Editing a helical minibinder against an MmcQ-like protein

The site on this MmcQ-like protein from Verrucomicrobiota poses a problem of mixed chemistry. Its strands and loops present aromatic rings among charged side chains, so a binder has to cover nonpolar surface while accommodating groups that are otherwise at home in water.

Target sequence: MHLRALRQFALSLPRARVSEQWGGLAFKVEEKVFLFVSLDGEIIEAVVFKCTPDEFAELTDIDGITQAPYFAKRHWVRVADLLALPATSLQQRIRRSYDLVVAKLPKKVQASIRSAADHG

Starting binder, 70 residues: SLEELRRRFEEAKRRGRELLRRIKEAGSPTPEEVAEARRLGEAISELADEIGSEDDIELRFMLAVVVLKN

Here is the predicted structure of the unmutated complex.
């Protein structure tokens, strides 16, 4: 998956925003990161996202996918070899990360996000 | 105590942000700065888990990038 396609998908999620930080892109909903993309120029070096505990155990068994440094207890993975995940699988994982992050927000905020997604 | 943990957490975050600012101004980290980024990342992560805070996630990502790229 190329950077343009990944960026477009991540920003399609309700109220998603992006900031440039340290040669990478931090994608956020309500100021909470759900996806980090490490770049070497315009080349994706790695993607980092949140998993369920089962997903974390499954993914970290794959060559090219490890726990994210400092985040093992939070079930975040780092995908250094994007060939380890097909583009559609990566999109599903990013959406799940987004959903996991949103689920931890206050219920009032979650309702606001759903309202924006339905109509704006 | 929870108050002590929160004070340590805020101080570790302050040091981490300051370190990242210095590295950005210099263009690259020194070996000593990479070692400090590793220590701060570990300390911030441990304190955040004890407190139950997620406000540090972006800072932890930035410190991890320093460690991984150097």
């Amino acid at each position: 998956m190329h950077l343009r396609a990944l960026r477009q998908f991540a920003l399609s999620l309700p109220r998603a925003r992006v900031s440039e930080q340290w040669g990478g892109l931090a994608f956020k909903v309500e100021e909470k990161v759900f996806l980090f993309v490490s770049l070497d120029g315009e080349i994706i070096e790695a993607v980092v996202f949140k998993c369920t505990p089962d997903e974390f155990a499954e993914l970290t068994d794959i060559d090219g996918i490890t726990q994210a440094p400092y985040f093992a207890k939070r079930h975040w993975v780092r995908v250094a070899d994007l060939l380890a995940l097909p583009a559609t699988s990566l999109q599903q994982r990013i959406r799940r990360s987004y959903d996991l992050v949103v689920a931890k927000l206050p219920k009032k905020v979650q309702a606001s996000i759903r309202s924006a997604a339905d109509h704006g | 105590s929870l108050e002590e943990l929160r004070r340590r957490f805020e101080e570790a975050k302050r040091r981490g942000r300051e370190l990242l600012r210095r590295i950005k101004e210099a263009g690259s980290p020194t070996p000593e700065e990479v070692a400090e980024a590793r220590r701060l990342g570990e300390a911030i992560s441990e304190l955040a888990d004890e407190i139950g805070s997620e406000d540090d996630i972006e800072l932890r990502f930035m410190l991890a990038v320093v460690v991984l790229k150097n």

All structures and binding changes here come from computation, and none is measured. In the starting model, binder helix 1 meets target Trp22, helix 2 runs beside the target loop bearing Tyr70 and Arg74, and helix 3 lies across the strands. Each mutant is made from, and compared with, the best design so far, called the parent sequence.

1. Binding is examined for the Ala64 to Ser mutant, and the predicted result is a gain over the parent sequence. Both side chains rest against target Tyr70 from helix 3, while binder Leu20 loses its contact with target Trp22. A small hydroxyl may suit the edge of this loop, but no new hydrogen bond appears and the contacts do not explain the gain. Ser64 is carried forward.

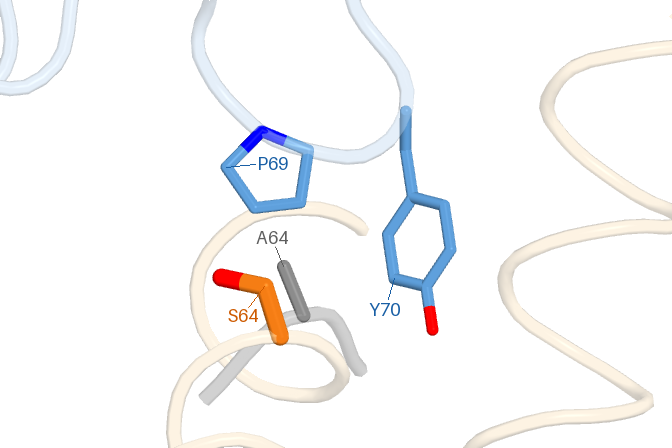
Ala64 to Ser beside target Pro69 and Tyr70, with the old side chain gray, the new one orange and target residues blue. Only one of the repeated predictions is pictured each time, with dashes for its possible hydrogen bonds; some don't hold up in repeat predictions, and the text doesn't count them.

2. The predicted effect of Glu58 to Lys with Lys69 to Ile is strongly negative. In the parent's helix 3, Glu58 forms a salt bridge with target Lys28 and a hydrogen bond with target Gln21, while Lys69 pairs with target Glu45 and bonds to the backbone of target Leu39. The mutant cannot be placed reliably. Removing both charge pairs is a plausible cause, though neither edit is isolated, and both are dropped.

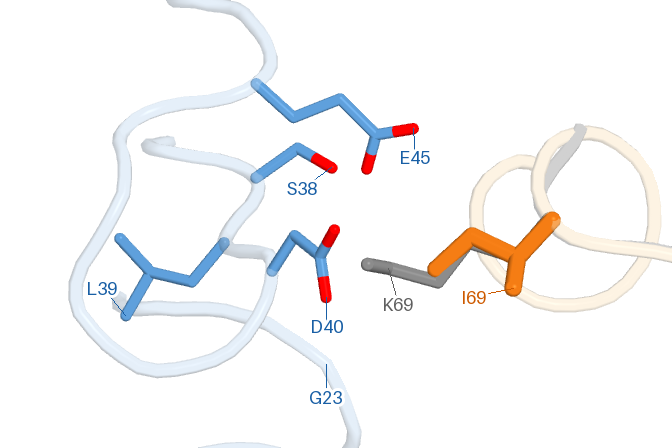
Lys69 to Ile, with the mutant laid onto the parent's pose, near target Gly23, Leu39 and Glu45.

3. For Glu42 to Asp with Glu58 to Ile, modelled binding deteriorates relative to the parent sequence. Binder Glu42, on helix 2, only grazes target Tyr70, whereas an isoleucine at 58 cannot keep the polar bonds to target Gln21 and Lys28. That makes position 58 the likelier cause, but the edits come together and the mutant's placement is too uncertain to read. Neither is kept.

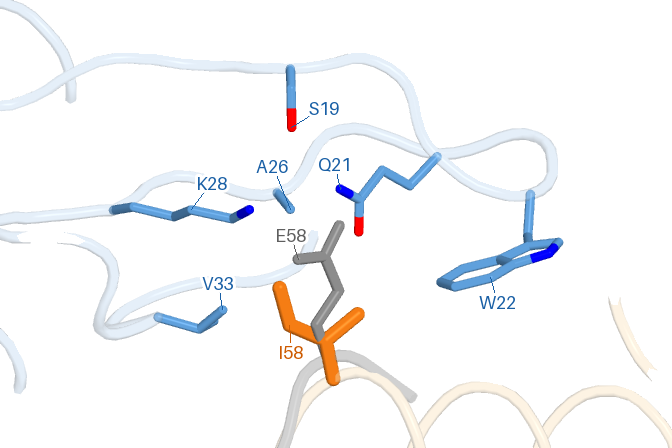
Glu58 to Ile near target Gln21, Ala26 and Lys28.

4. Owing to Lys69 to Arg, the complex is predicted to strengthen. Arginine keeps the salt bridge to target Glu45 and the bond to the target Leu39 backbone, and now lies against Glu45 instead of target Gly23. Its broad guanidinium group may serve both acceptors more easily than an amine does. The gain comes although binder Glu54 and Phe61 lose contact with target Lys50 and Phe71, respectively. Arg69 is kept.

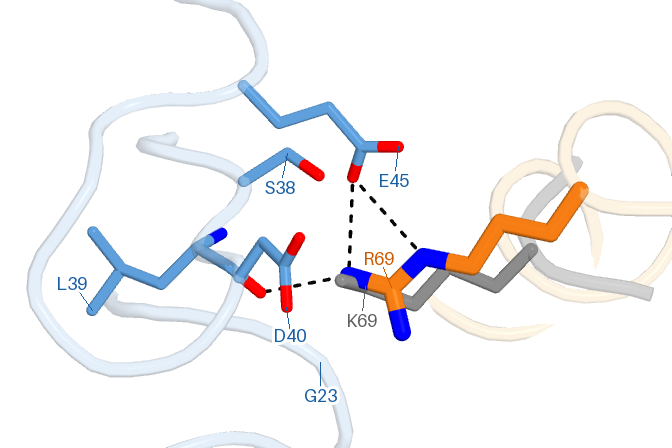
Lys69 to Arg near target Gly23, Leu39 and Glu45.

5. Put simply, Ser45 to Gln with Ala48 to Gly is expected to make the binder stick more tightly. Both sit on helix 2. Gln45 still leans on target Tyr70 but, in this model, lacks serine's hydrogen bond to that residue's backbone. Position 48 hardly reaches target Arg74 before or after. The contacts offer no clear explanation and neither edit can take the credit alone, so both join the parent sequence as a pair.

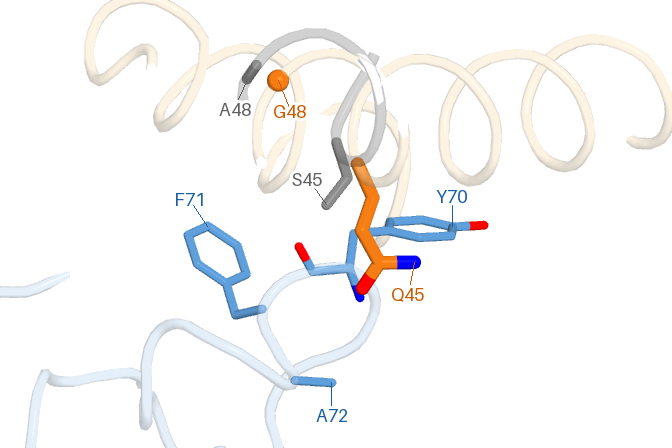
Ser45 to Gln and Ala48 to Gly beside target Tyr70, Phe71 and Ala72.

6. Relative to the parent sequence, Leu68 to Val seems to leave predicted complex formation about the same. Leucine, near the end of helix 3, lies against target Pro69 and Arg78, which the shorter valine only brushes. Close packing here apparently adds little. The parent keeps Leu68.

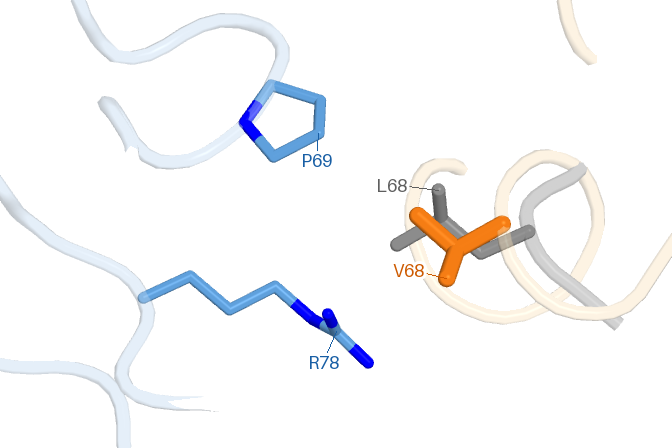
Leu68 to Val beside target Pro69 and Arg78.

7. For the Ser64 to Trp mutant, the computed result is a large loss of binding. Serine touches target Pro69 and Tyr70, and the indole also reaches target Val48 and Arg78, while binder Leu68 comes away from Pro69. The ring probably crowds the seat of helix 3, which would outweigh the extra surface it covers. Ser64 stays.

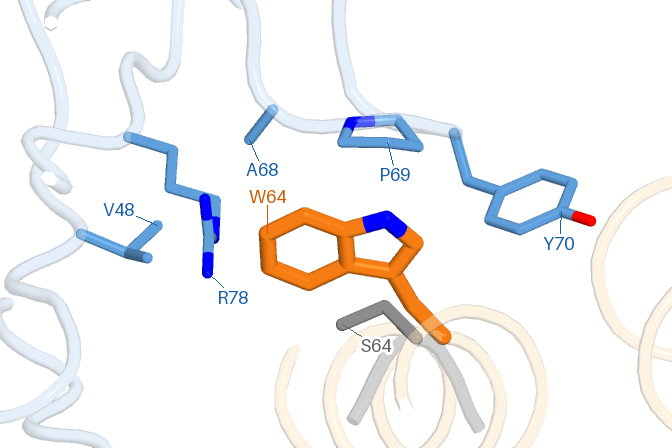
Ser64 to Trp among target Val48, Pro69, Tyr70 and Arg78.

8. The effect of Ser64 to Ala on predicted binding is negative. Alanine touches the same target residues, Pro69 and Tyr70, and binder Met62 loses contact with target Trp22. This reversal agrees with the first mutant: serine is preferred in both backgrounds, although no specific partner for its hydroxyl is evident. The parent sequence is unchanged.

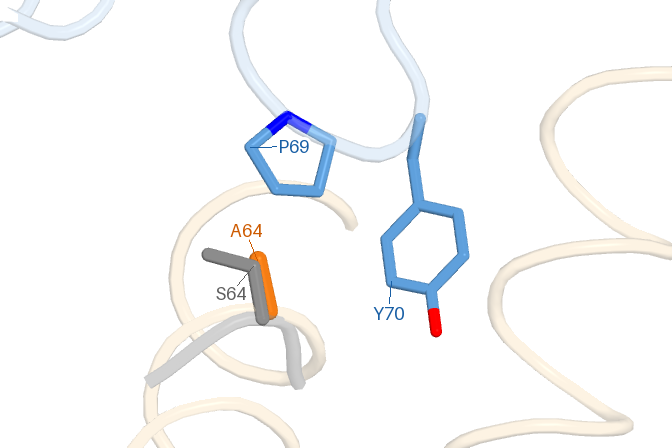
Ser64 to Ala beside target Pro69 and Tyr70.

9. With Arg69 to Tyr, computed binding deteriorates sharply. In the parent, arginine bonds to the backbone of target Gly23 and Leu39 and pairs with target Glu45. Tyrosine lies against Glu45 and finds a hydrogen bond to target Arg78, but gives up the salt bridge and backbone bonds. A neutral ring seems a poor substitute for a cationic donor here, and Arg69 remains.

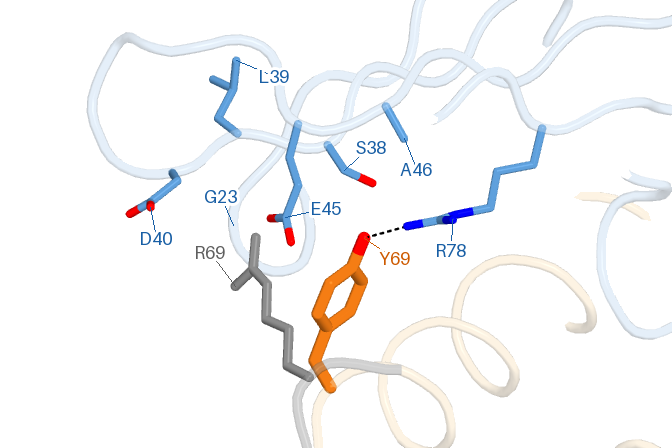
Arg69 to Tyr near target Gly23, Leu39, Glu45 and Arg78.

10. After Glu42 to Met, the modelled complex holds about as well as before. Either side chain makes only glancing contact with target Tyr70. This helix 2 position is probably too peripheral for the loss of charge to matter. The edit is not adopted.

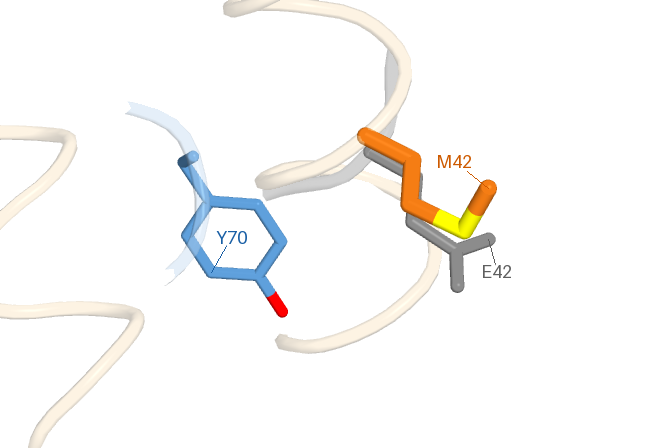
Glu42 to Met beside target Tyr70.

11. Ala37 to Gln with Glu58 to Asn is predicted to make the binder stick much less tightly. Position 37, on helix 2, stays at the fringe of target Tyr70. Asn58 bonds to the backbone of target Glu31 and Val33, giving up glutamate's links to target Lys28 and Gln21, and binder Ile57 loses target Phe36 and Trp76. The contacts point to position 58 without isolating it. Both edits are discarded.

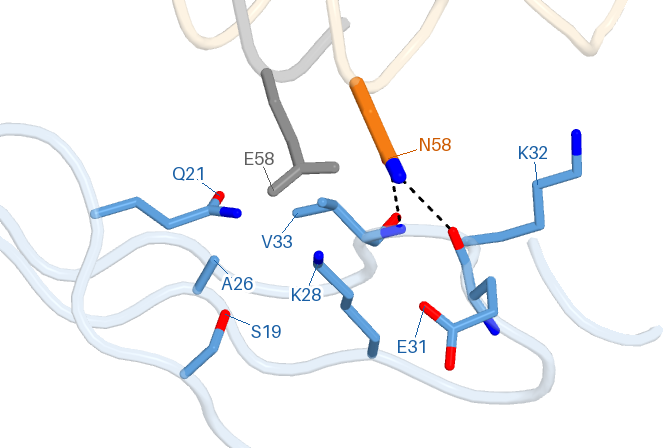
Glu58 to Asn near target Gln21, Lys28, Glu31 and Val33.

12. Relative to the parent sequence, Gln45 to Trp strongly disfavors complex formation in the prediction. Tryptophan keeps the contact with target Tyr70, bonds to its backbone and reaches target Lys73, while binder Asp49 loses Lys73 and binder Glu58 loses target Val33. The rigid ring may disturb neighboring packing, but the contacts do not account for so large a loss. Gln45 stays.

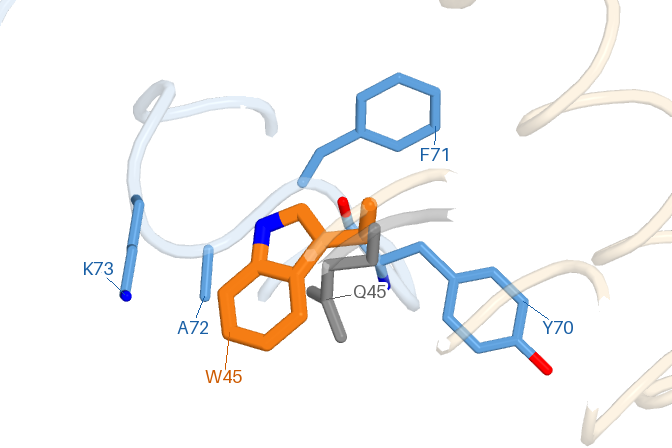
Gln45 to Trp along the target loop from Tyr70 to Lys73.

13. Binding is examined for Arg38 to Ile with Glu58 to Asp, and the predicted result is a heavy loss. Position 38, on helix 2, scarcely meets target Tyr70 in either form. Asp58 retains the salt bridge to target Lys28 but loses the hydrogen bond to target Gln21 and the packing against target Gln21, Val33 and Phe36. The shorter acid is the likelier cause, though this pair cannot prove it. Neither edit is kept.

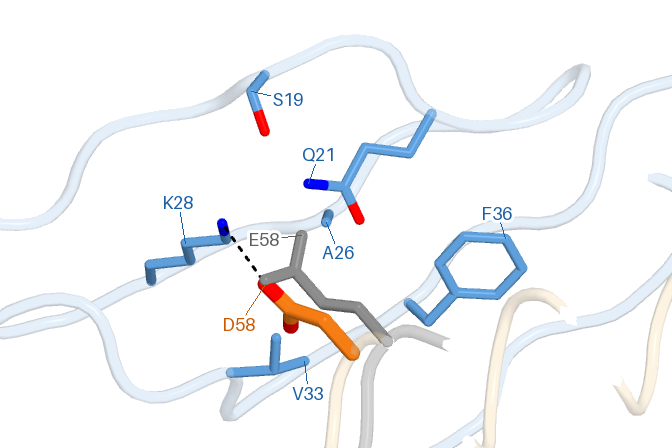
Glu58 to Asp near target Gln21, Lys28, Val33 and Phe36.

14. The computed effect of Ile57 to Pro on binding is strongly negative. Both residues contact target Phe36, Phe71 and Trp76, but binder Glu54 loses its salt bridge to target Arg74. Proline restricts the backbone and lacks an amide hydrogen, so it may distort the early part of helix 3 and the preceding loop. The edit is dropped.

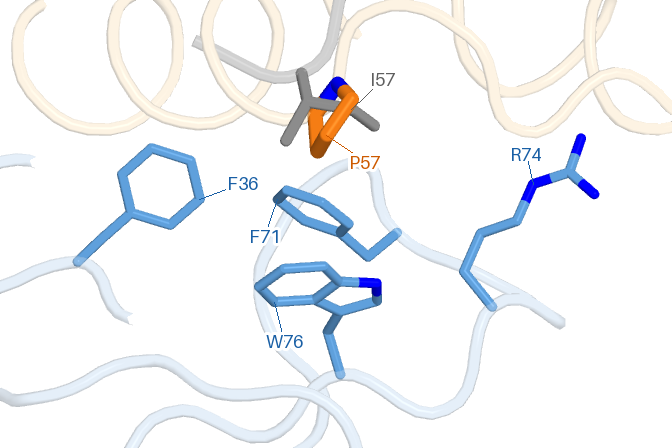
Ile57 to Pro among target Phe36, Phe71, Arg74 and Trp76.

15. For Glu58 to Asp alone, predicted binding deteriorates greatly. The salt bridge to target Lys28 again survives, while the residue's contacts with target Gln21, Val33 and Phe36 disappear. This edit is therefore enough for a loss like that of mutant 13. Charge alone seems insufficient: glutamate's extra methylene probably lets it pack and reach both polar partners at once. Glu58 remains.

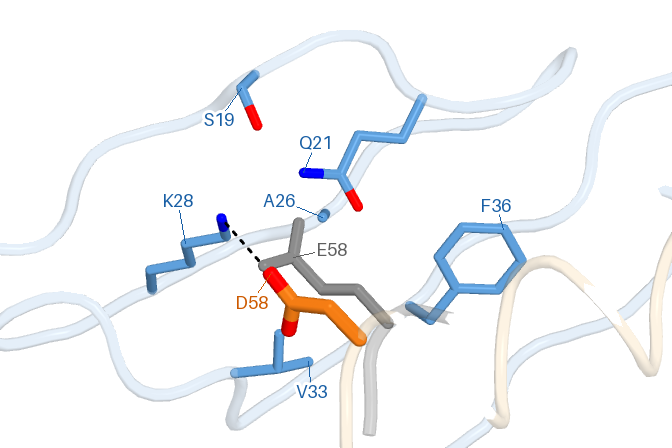
Glu58 to Asp with target Gln21, Lys28, Val33 and Phe36 around it.

16. Owing to Ile57 to Leu, the modelled complex strengthens. Isoleucine touches target Phe36, Phe71 and Trp76, whereas leucine keeps only Phe71, so added contact is not the explanation. Leucine branches farther from the backbone and generally suits a helix better, which may help helix 3 settle against the aromatic patch. Leu57 is carried forward.

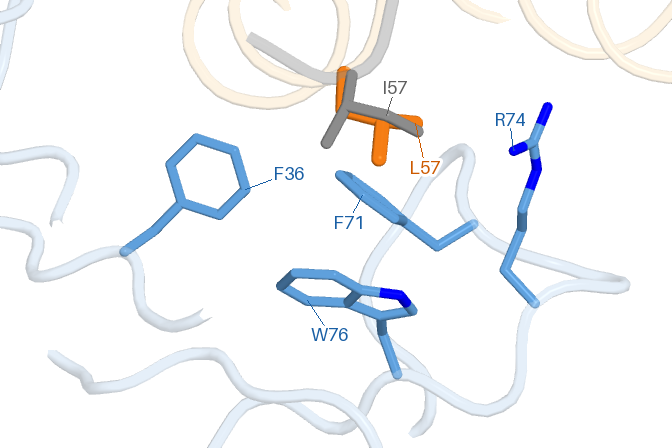
Ile57 to Leu among target Phe36, Phe71 and Trp76.

17. Put simply, Ile23 to Leu with Gly48 to Trp is expected to loosen binding greatly. Position 23, on helix 1, keeps its contact with target Trp22. Where glycine hardly met the target, Trp48 presses on target Phe71 and Arg74, and the binder shifts. Binder Asp49 loses its salt bridge to that arginine, and binder Ser53 its backbone hydrogen bond. Bulk at 48 is the probable, though unisolated, cause. Neither edit is retained.

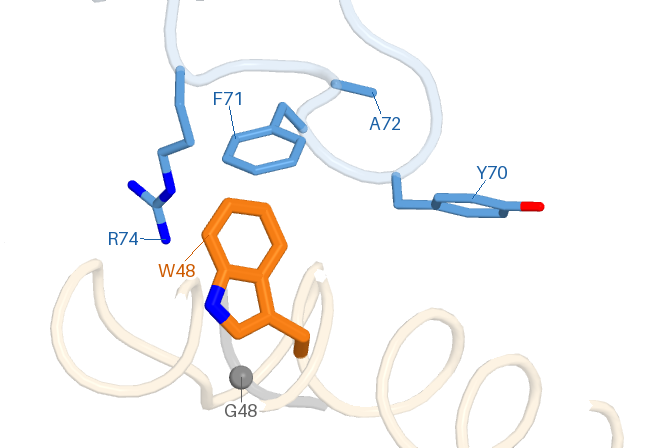
Gly48 to Trp beside target Tyr70, Phe71 and Arg74.

18. Relative to the parent sequence, Ser64 to Tyr is predicted to disfavor complex formation severely. Tyrosine keeps the contacts with target Pro69 and Tyr70 and adds packing and a hydrogen bond with target Arg78, but binder Leu68 loses both Pro69 and Arg78. As with tryptophan, a large ring seems to wedge the end of helix 3 away. Ser64 stays.

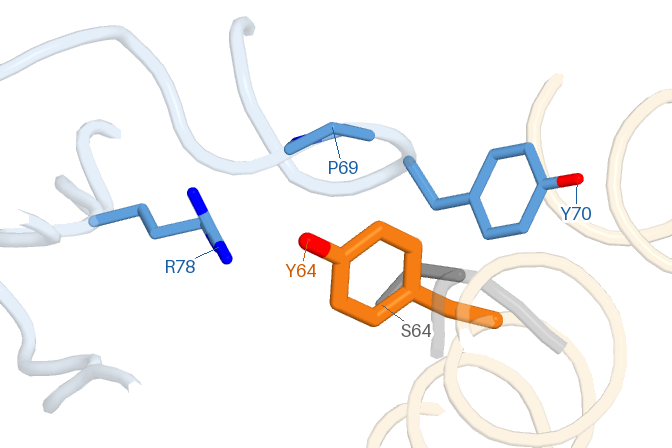
Ser64 to Tyr beside target Pro69, Tyr70 and Arg78.

The best design overall is mutant 16, which carries Ser45 to Gln, Ala48 to Gly, Ile57 to Leu, Ala64 to Ser and Lys69 to Arg. Its predicted binding is far better than that of the starting binder, and its interface is modelled with confidence.

Final sequence: SLEELRRRFEEAKRRGRELLRRIKEAGSPTPEEVAEARRLGEAIQELGDEIGSEDDLELRFMLSVVVLRN

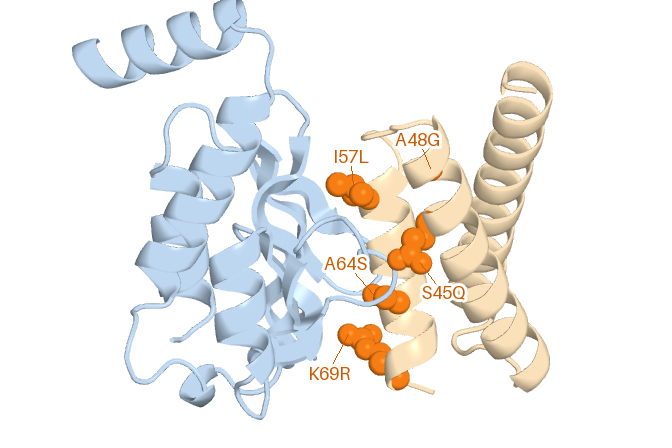
The final complex, with the target pale blue, the binder pale orange and the side chains that differ from the start as orange spheres.

The predictions favor a binder whose helix 3 carries two long, charged anchors. Glutamate at 58 reaches target Lys28 and Gln21 while lying against Val33 and Phe36, and arginine at 69 engages target Glu45 and nearby backbone. Leucine is the best residue tried at 57, against target Phe71, and a small serine is the best at 64, against target Pro69 and Tyr70. On helix 2, Gln45 and Gly48 are favored as a pair, with Gln45 bonding to the backbone of target Phe71 and Ala72 in the final model.

That model also places binder Phe61 on target Phe36, binder Asp49, Ser53 and Glu54 around target Arg74, and binder Met62, Val65 and Val66 against target Trp22, although no edit tests these positions. Methionine at binder position 42 and valine at 68 are tolerated without predicted gain. The predictions argue against shortening or neutralizing the acid at 58, tyrosine at 69, proline at 57, and large rings at 45, 64 and probably 48, even where those rings make new contacts.